A tryptophan, flanked by phenylalanines, marked one end of the binding site on the target, a CXXX repeat peptide modification system protein from Clostridium. From there a mostly helical surface ran past leucines and a tyrosine to a cluster of polar residues. A 73-residue minibinder lay against it with two helices. All structures and binding outcomes here came from computational prediction, and none was measured.

Target: MHKKILVKIKNEETNIIQNLYDKIYYLKQLESLFNKDEENWFKTKLSQDFDDIDKSISNWWQDITSKYNLDNTIIEKYYLSFEDSTIYLTN

Starting binder: SLEAEIAALRAQQEEVERQWNGLVDQLLDAIDDYNLGGGPIEVVEDLMAAKQRKYEERNQLVAERKAVEAELQ

Backbone model:
Amino acid sequence: MHKKILVKIKNEETNIIQNLYDKIYYLKQLESLFNKDEENWFKTKLSQDFDDIDKSISNWWQDITSKYNLDNTIIEKYYLSFEDSTIYLTN
Amino acid sequence: SLEAEIAALRAQQEEVERQWNGLVDQLLDAIDDYNLGGGPIEVVEDLMAAKQRKYEERNQLVAERKAVEAELQ
């Protein structure tokens, strides 16, 4: 697999999306406590929070692609490395 | 009356559920503080434990309510 460097972004920009993924991690830990046969209110709260985080991630990519003049129609081909704050194009 | 007991237990269950939802919001804020504001990871860990205890409390109320409902049958 070949990765091509597109842009290095600011560390604080990486921290924002990394924090969103940390939220997903902790919510998934809570989700494992569900009794899947009984009560939906836990699932409803967590589903709303997951949706909000997913929207925030999507908004982050829209903002970053706009700021750095990247093509926002192929976001699924971009990879952000948290280690070096670099966006790569993957094929 | 048994009906009044059921209504009281359901109200208590709903309050505990609201508290649990509030702890989720506090957890998300604590994660923000840890990652972006220099807050302590211990607050995140403590909130995860508090949420487990609240979930257990809610489950106890459900069990008590169902026992009273069975008496009403």

Each design was made from the working design, the best so far, and compared with it.

## Design 1: positions 44 and 58

V to A at position 44, with R to Q at position 58, was disfavored by the calculation. On the binder's second helix, alanine lost valine's contact with target Y26. Glutamine still lay against target W41 and reached F42, but gave up arginine's salt bridge to E39.

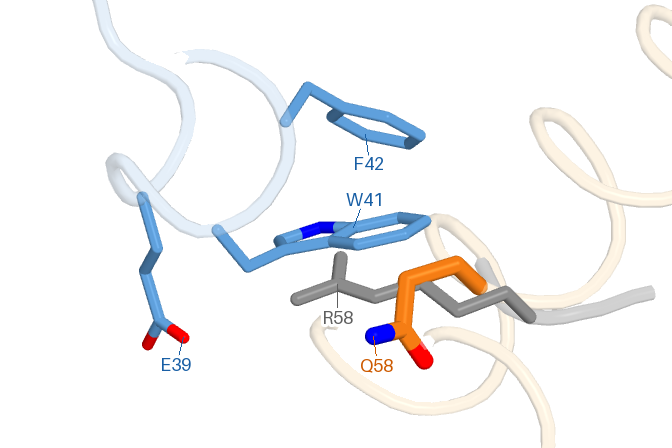
R to Q at position 58, with the old side chain gray, the new one orange, and target E39, W41 and F42 blue. Dashes in these pictures mark polar contacts in a single prediction; the text follows the consensus of the predictions, so the two can differ.

## Design 2: positions 17 and 28

E to Q at position 17 and L to S at position 28 gave a large predicted loss. On the first helix, leucine had rested against target K23, L27 and D49, whereas the small serine only hydrogen-bonded to K23. Position 17 also lost its hydrogen bond to target W41, so either change could have been responsible.

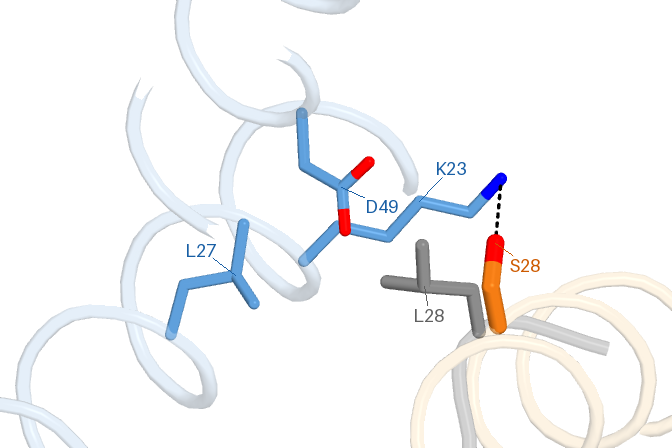
L to S at position 28, beside target K23, L27 and D49.

## Design 3: positions 21 and 35

With N to V at position 21 and N to L at position 35, predicted binding was sharply reduced. The binder could not be placed reliably. Its N21 had touched target K45, and its N35 had formed hydrogen bonds to target N19 and D22, which a leucine side chain could not supply.

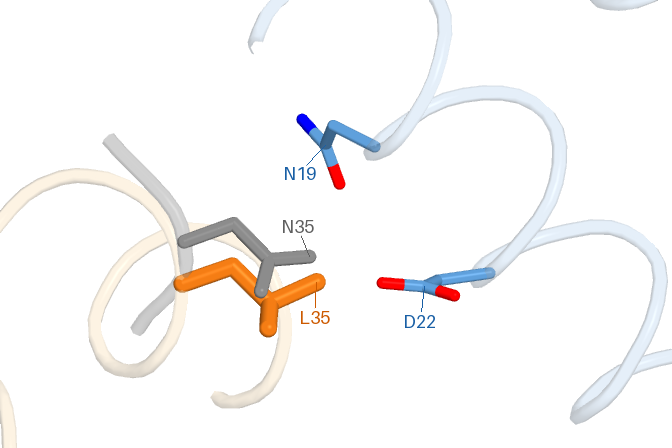
N to L at position 35, near target N19 and D22.

## Design 4: positions 28 and 41

L to I at position 28, together with I to T at position 41, was strongly disfavored. No dependable model of the complex emerged. Binder I41 had only grazed target Y26, so the likelier cause, though unproven, was a poor fit of isoleucine's differently branched side chain in leucine's place.

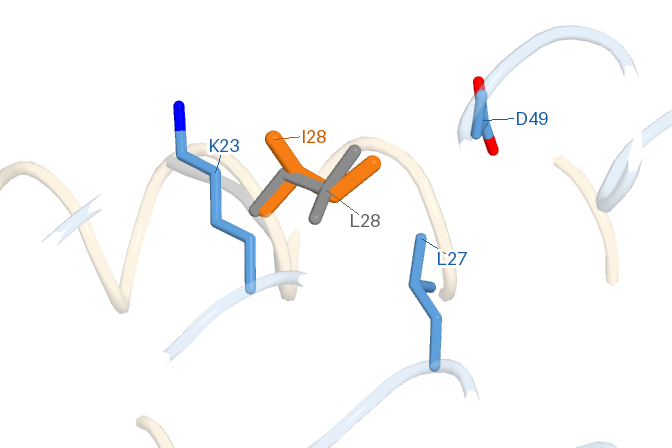
L to I at position 28, with target K23, L27 and D49.

## Design 5: positions 24 and 44

Changing V to A at position 24 and V to L at position 44 was predicted to be very harmful. The valines had met target K45 and Y26, respectively. Shrinking one and enlarging the other may have spoiled the fit, but the new arrangement was too uncertain to tell.

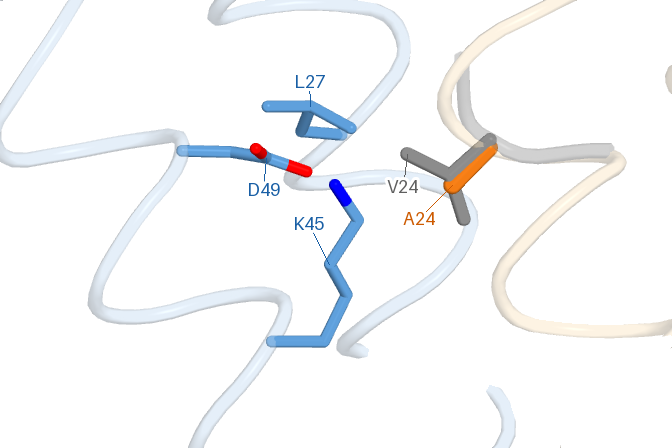
V to A at position 24, near target L27, K45 and D49.

## Design 6: positions 36 and 44

L to E at position 36 and V to P at position 44 brought a steep predicted loss. Glutamate gave up leucine's packing against target N15 and N19. Target Y26 lost binder positions 44 and 48 and met I41 and V43 instead, suggesting that proline, which lacks a backbone hydrogen-bond donor, had disturbed the second helix.

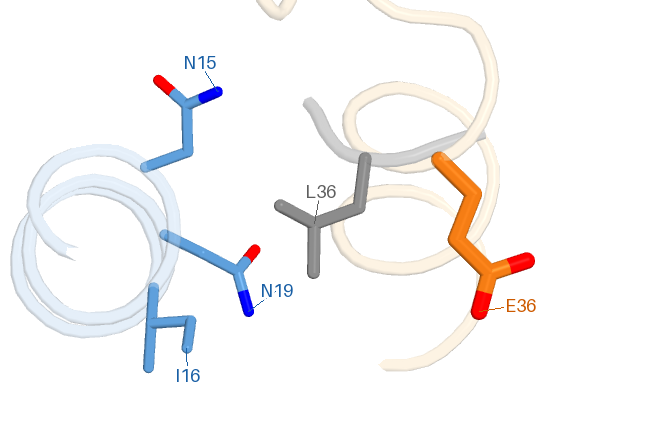
L to E at position 36, beside target N15, I16 and N19.

## Design 7: positions 17 and 20

After E to W at position 17 and W to I at position 20, predicted binding was reduced. The new tryptophan spread over target F34, E39, W41 and F42, but lacked glutamate's hydrogen bond to W41. Position 20 kept target F42 and traded W41 and L46 for F34. Contacts shifted elsewhere too, leaving no single evident cause.

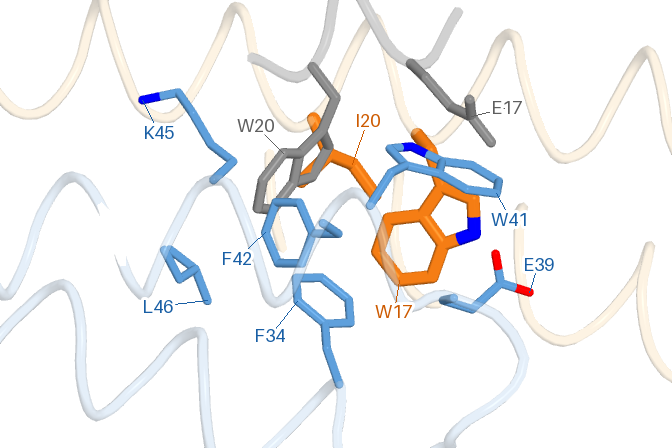
E to W at position 17 and W to I at position 20, among target F34, E39, W41, F42 and L46.

## Design 8: positions 17 and 35

E to L at position 17, paired with N to S at position 35, was heavily disfavored by the calculation. Leucine touched target W41 without hydrogen-bonding to it, and the shorter serine held target N19 but missed D22. The two lost hydrogen bonds offered a plausible explanation. The starting binder remained the working design.

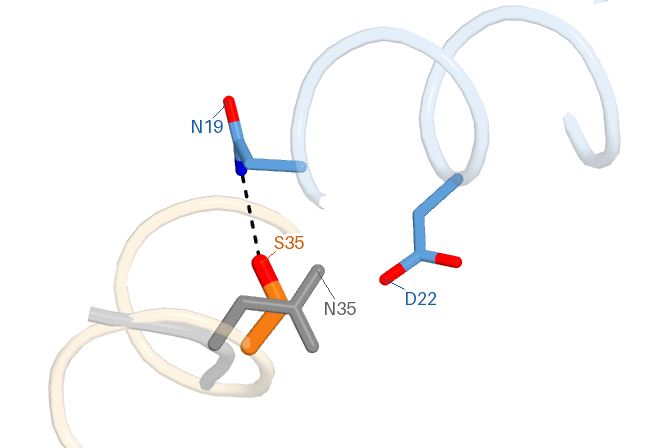
N to S at position 35, with target N19 and D22.

## Design 9: positions 20 and 59

W to M at position 20 and N to R at position 59 gave a predicted gain. Tryptophan had contacted target W41, F42 and L46, while methionine settled against F34 and W41. Binder V24 and K51 now reached target F42, and binder L27 met target L30. A flexible side chain perhaps let the helices seat better around the aromatic rings. Position 59 had no stable target contact before or after, though its contribution was not tested separately. Both changes entered the working design.

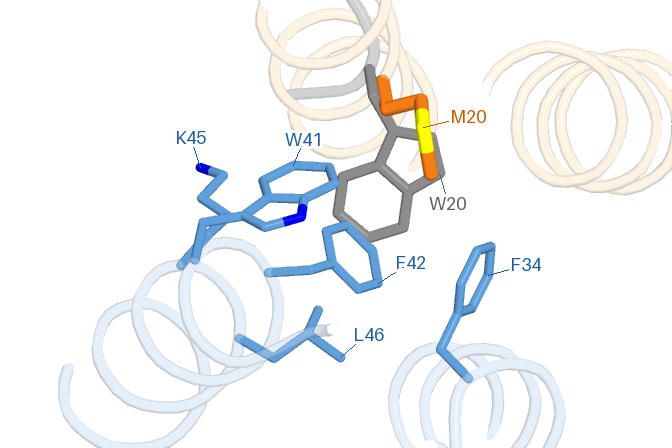
W to M at position 20, among target F34, W41, F42, K45 and L46.

## Design 10: positions 32 and 36

D to V at position 32 and L to K at position 36 greatly reduced predicted binding. The binder's placement became unreliable. Valine could not reproduce aspartate's hydrogen bond to target N19 or its salt bridge to K23, and lysine put a charge where leucine had covered target N15 and N19.

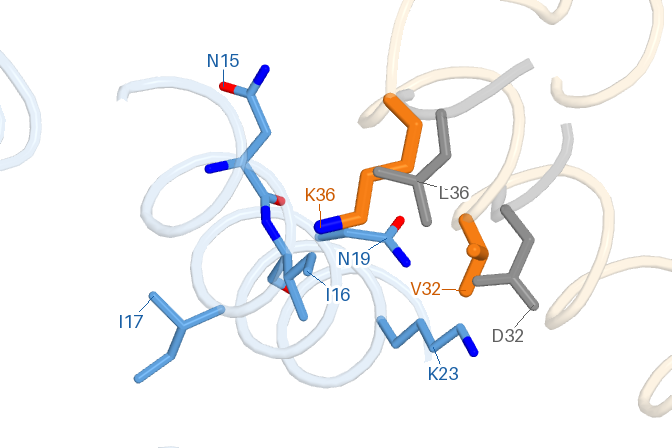
D to V at position 32 and L to K at position 36, overlaid on the earlier design's pose near target N15, N19 and K23.

## Design 11: positions 21 and 24

N to S at position 21, with V to P at position 24, was predicted to be harmful. Serine only brushed target W41 and K45, where asparagine had packed. Proline added target L30 and L46 to valine's F42 and K45, but probably strained the first helix.

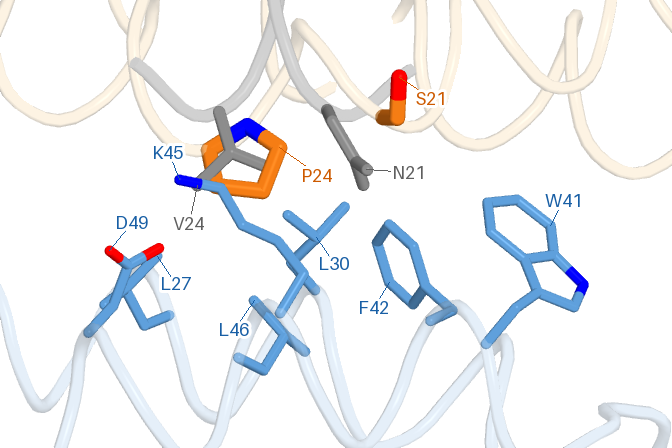
N to S at position 21 and V to P at position 24, facing target L30, W41, F42, K45 and L46.

## Design 12: positions 13 and 51

Q to E at position 13 and K to I at position 51 were favored by the calculation. Isoleucine kept lysine's contacts with target L30 and F34, while target F42 passed from position 51 to binder M20. An uncharged side chain plausibly suited this hydrophobic patch better. Position 13 made no lasting target contact in either form, although an indirect effect remained possible. The working design took both changes.

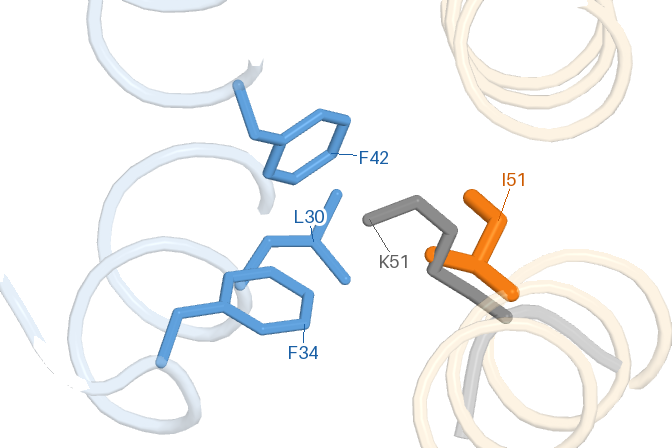
K to I at position 51, beside target L30, F34 and F42.

## Design 13: positions 28 and 41

L to K at position 28 and I to T at position 41 produced a predicted loss. Lysine formed a salt bridge with target D49, but left target L27 and sat near the like-charged K45. Position 41 lost its faint touch on target Y26, and binder L36 came off target N15 and N19. The new ion pair apparently did not cover these costs.

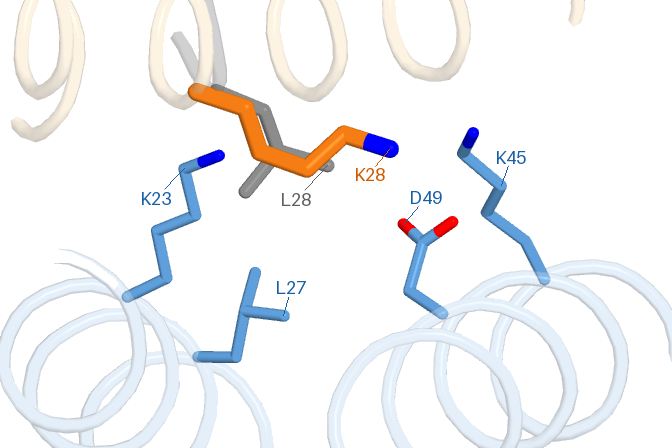
L to K at position 28, among target K23, L27, K45 and D49.

## Design 14: positions 31 and 32

With I to K at position 31 and D to L at position 32, predicted binding was much reduced. Lysine abandoned isoleucine's packing against target K23 and Y26. Leucine touched target N19 and D22, with a backbone hydrogen bond to N19, but the salt bridge to K23 was gone. Binder N35 also lost its hydrogen bonds, suggesting that these polar contacts depended on their neighbors.

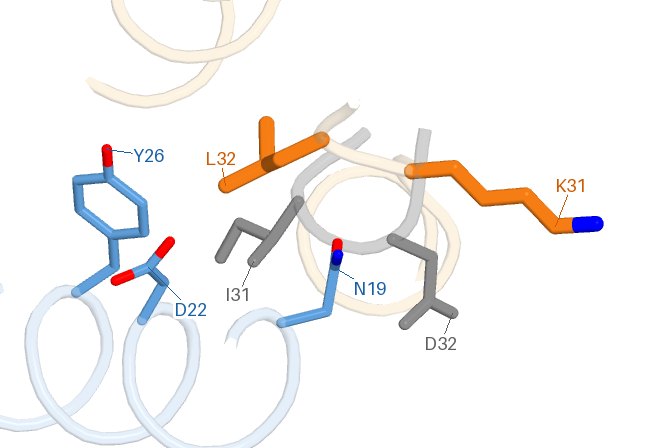
I to K at position 31 and D to L at position 32, with the old binder overlaid on the new pose near target N19, D22 and Y26.

## Design 15: positions 44 and 66

V to I at position 44 and K to M at position 66 left predicted binding essentially unchanged. Isoleucine lay against target Y26 as valine had, and position 66 stayed out of steady contact. Neither change was kept.

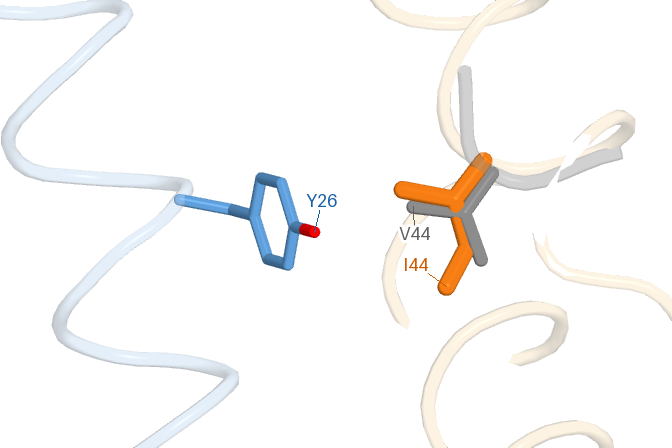
V to I at position 44, beside target Y26.

## Design 16: positions 20 and 31

M to V at position 20, combined with I to K at position 31, was disfavored. The shorter valine kept target W41 and F42 but missed F34. Lysine retained target K23 and Y26 and added a salt bridge to D22. Either the lost aromatic contact or the cost of partly burying a charge may have outweighed that addition.

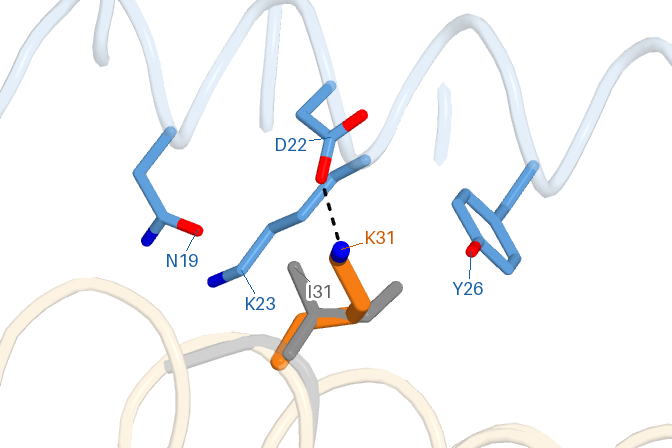
I to K at position 31, with target N19, D22, K23 and Y26.

## What the predictions favored

Design 12 was the best overall, with predicted binding far improved over the start and a confidently modelled interface. It carried Q to E at position 13, W to M at position 20, K to I at position 51 and N to R at position 59.

Final binder: SLEAEIAALRAQEEEVERQMNGLVDQLLDAIDDYNLGGGPIEVVEDLMAAIQRKYEERRQLVAERKAVEAELQ

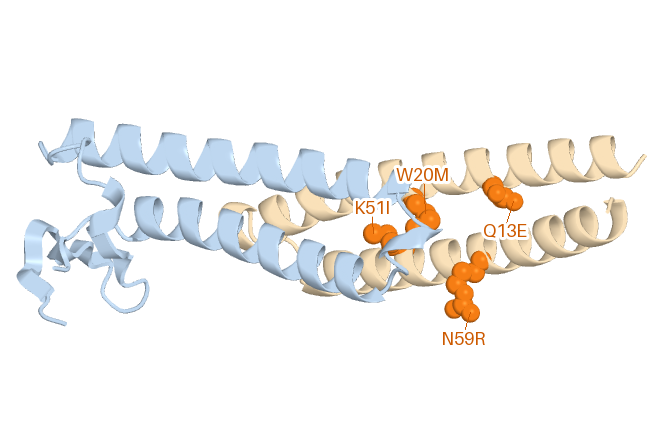
The final complex, with the target pale blue, the binder pale orange, and side chains that differ from the start as orange spheres.

Because changes came in pairs, preferences at single positions remained inferences. Against target L30, F34, W41 and F42, the predictions favored nonpolar binder side chains of moderate size, methionine at 20 and isoleucine at 51, with binder E17 beside target W41 and binder R58 paired with target E39. In the middle, they favored keeping binder V24, L28 and I31, with valine or isoleucine at 44 against target Y26. At the polar end, they favored binder D32 and N35 bonding to the target's N19, D22 and K23 cluster, with binder L36 packed alongside. They disfavored designs that put proline in the helices, replaced those polar partners with hydrophobic residues, or introduced charge at binder positions 28, 31 or 36, even when a new salt bridge formed.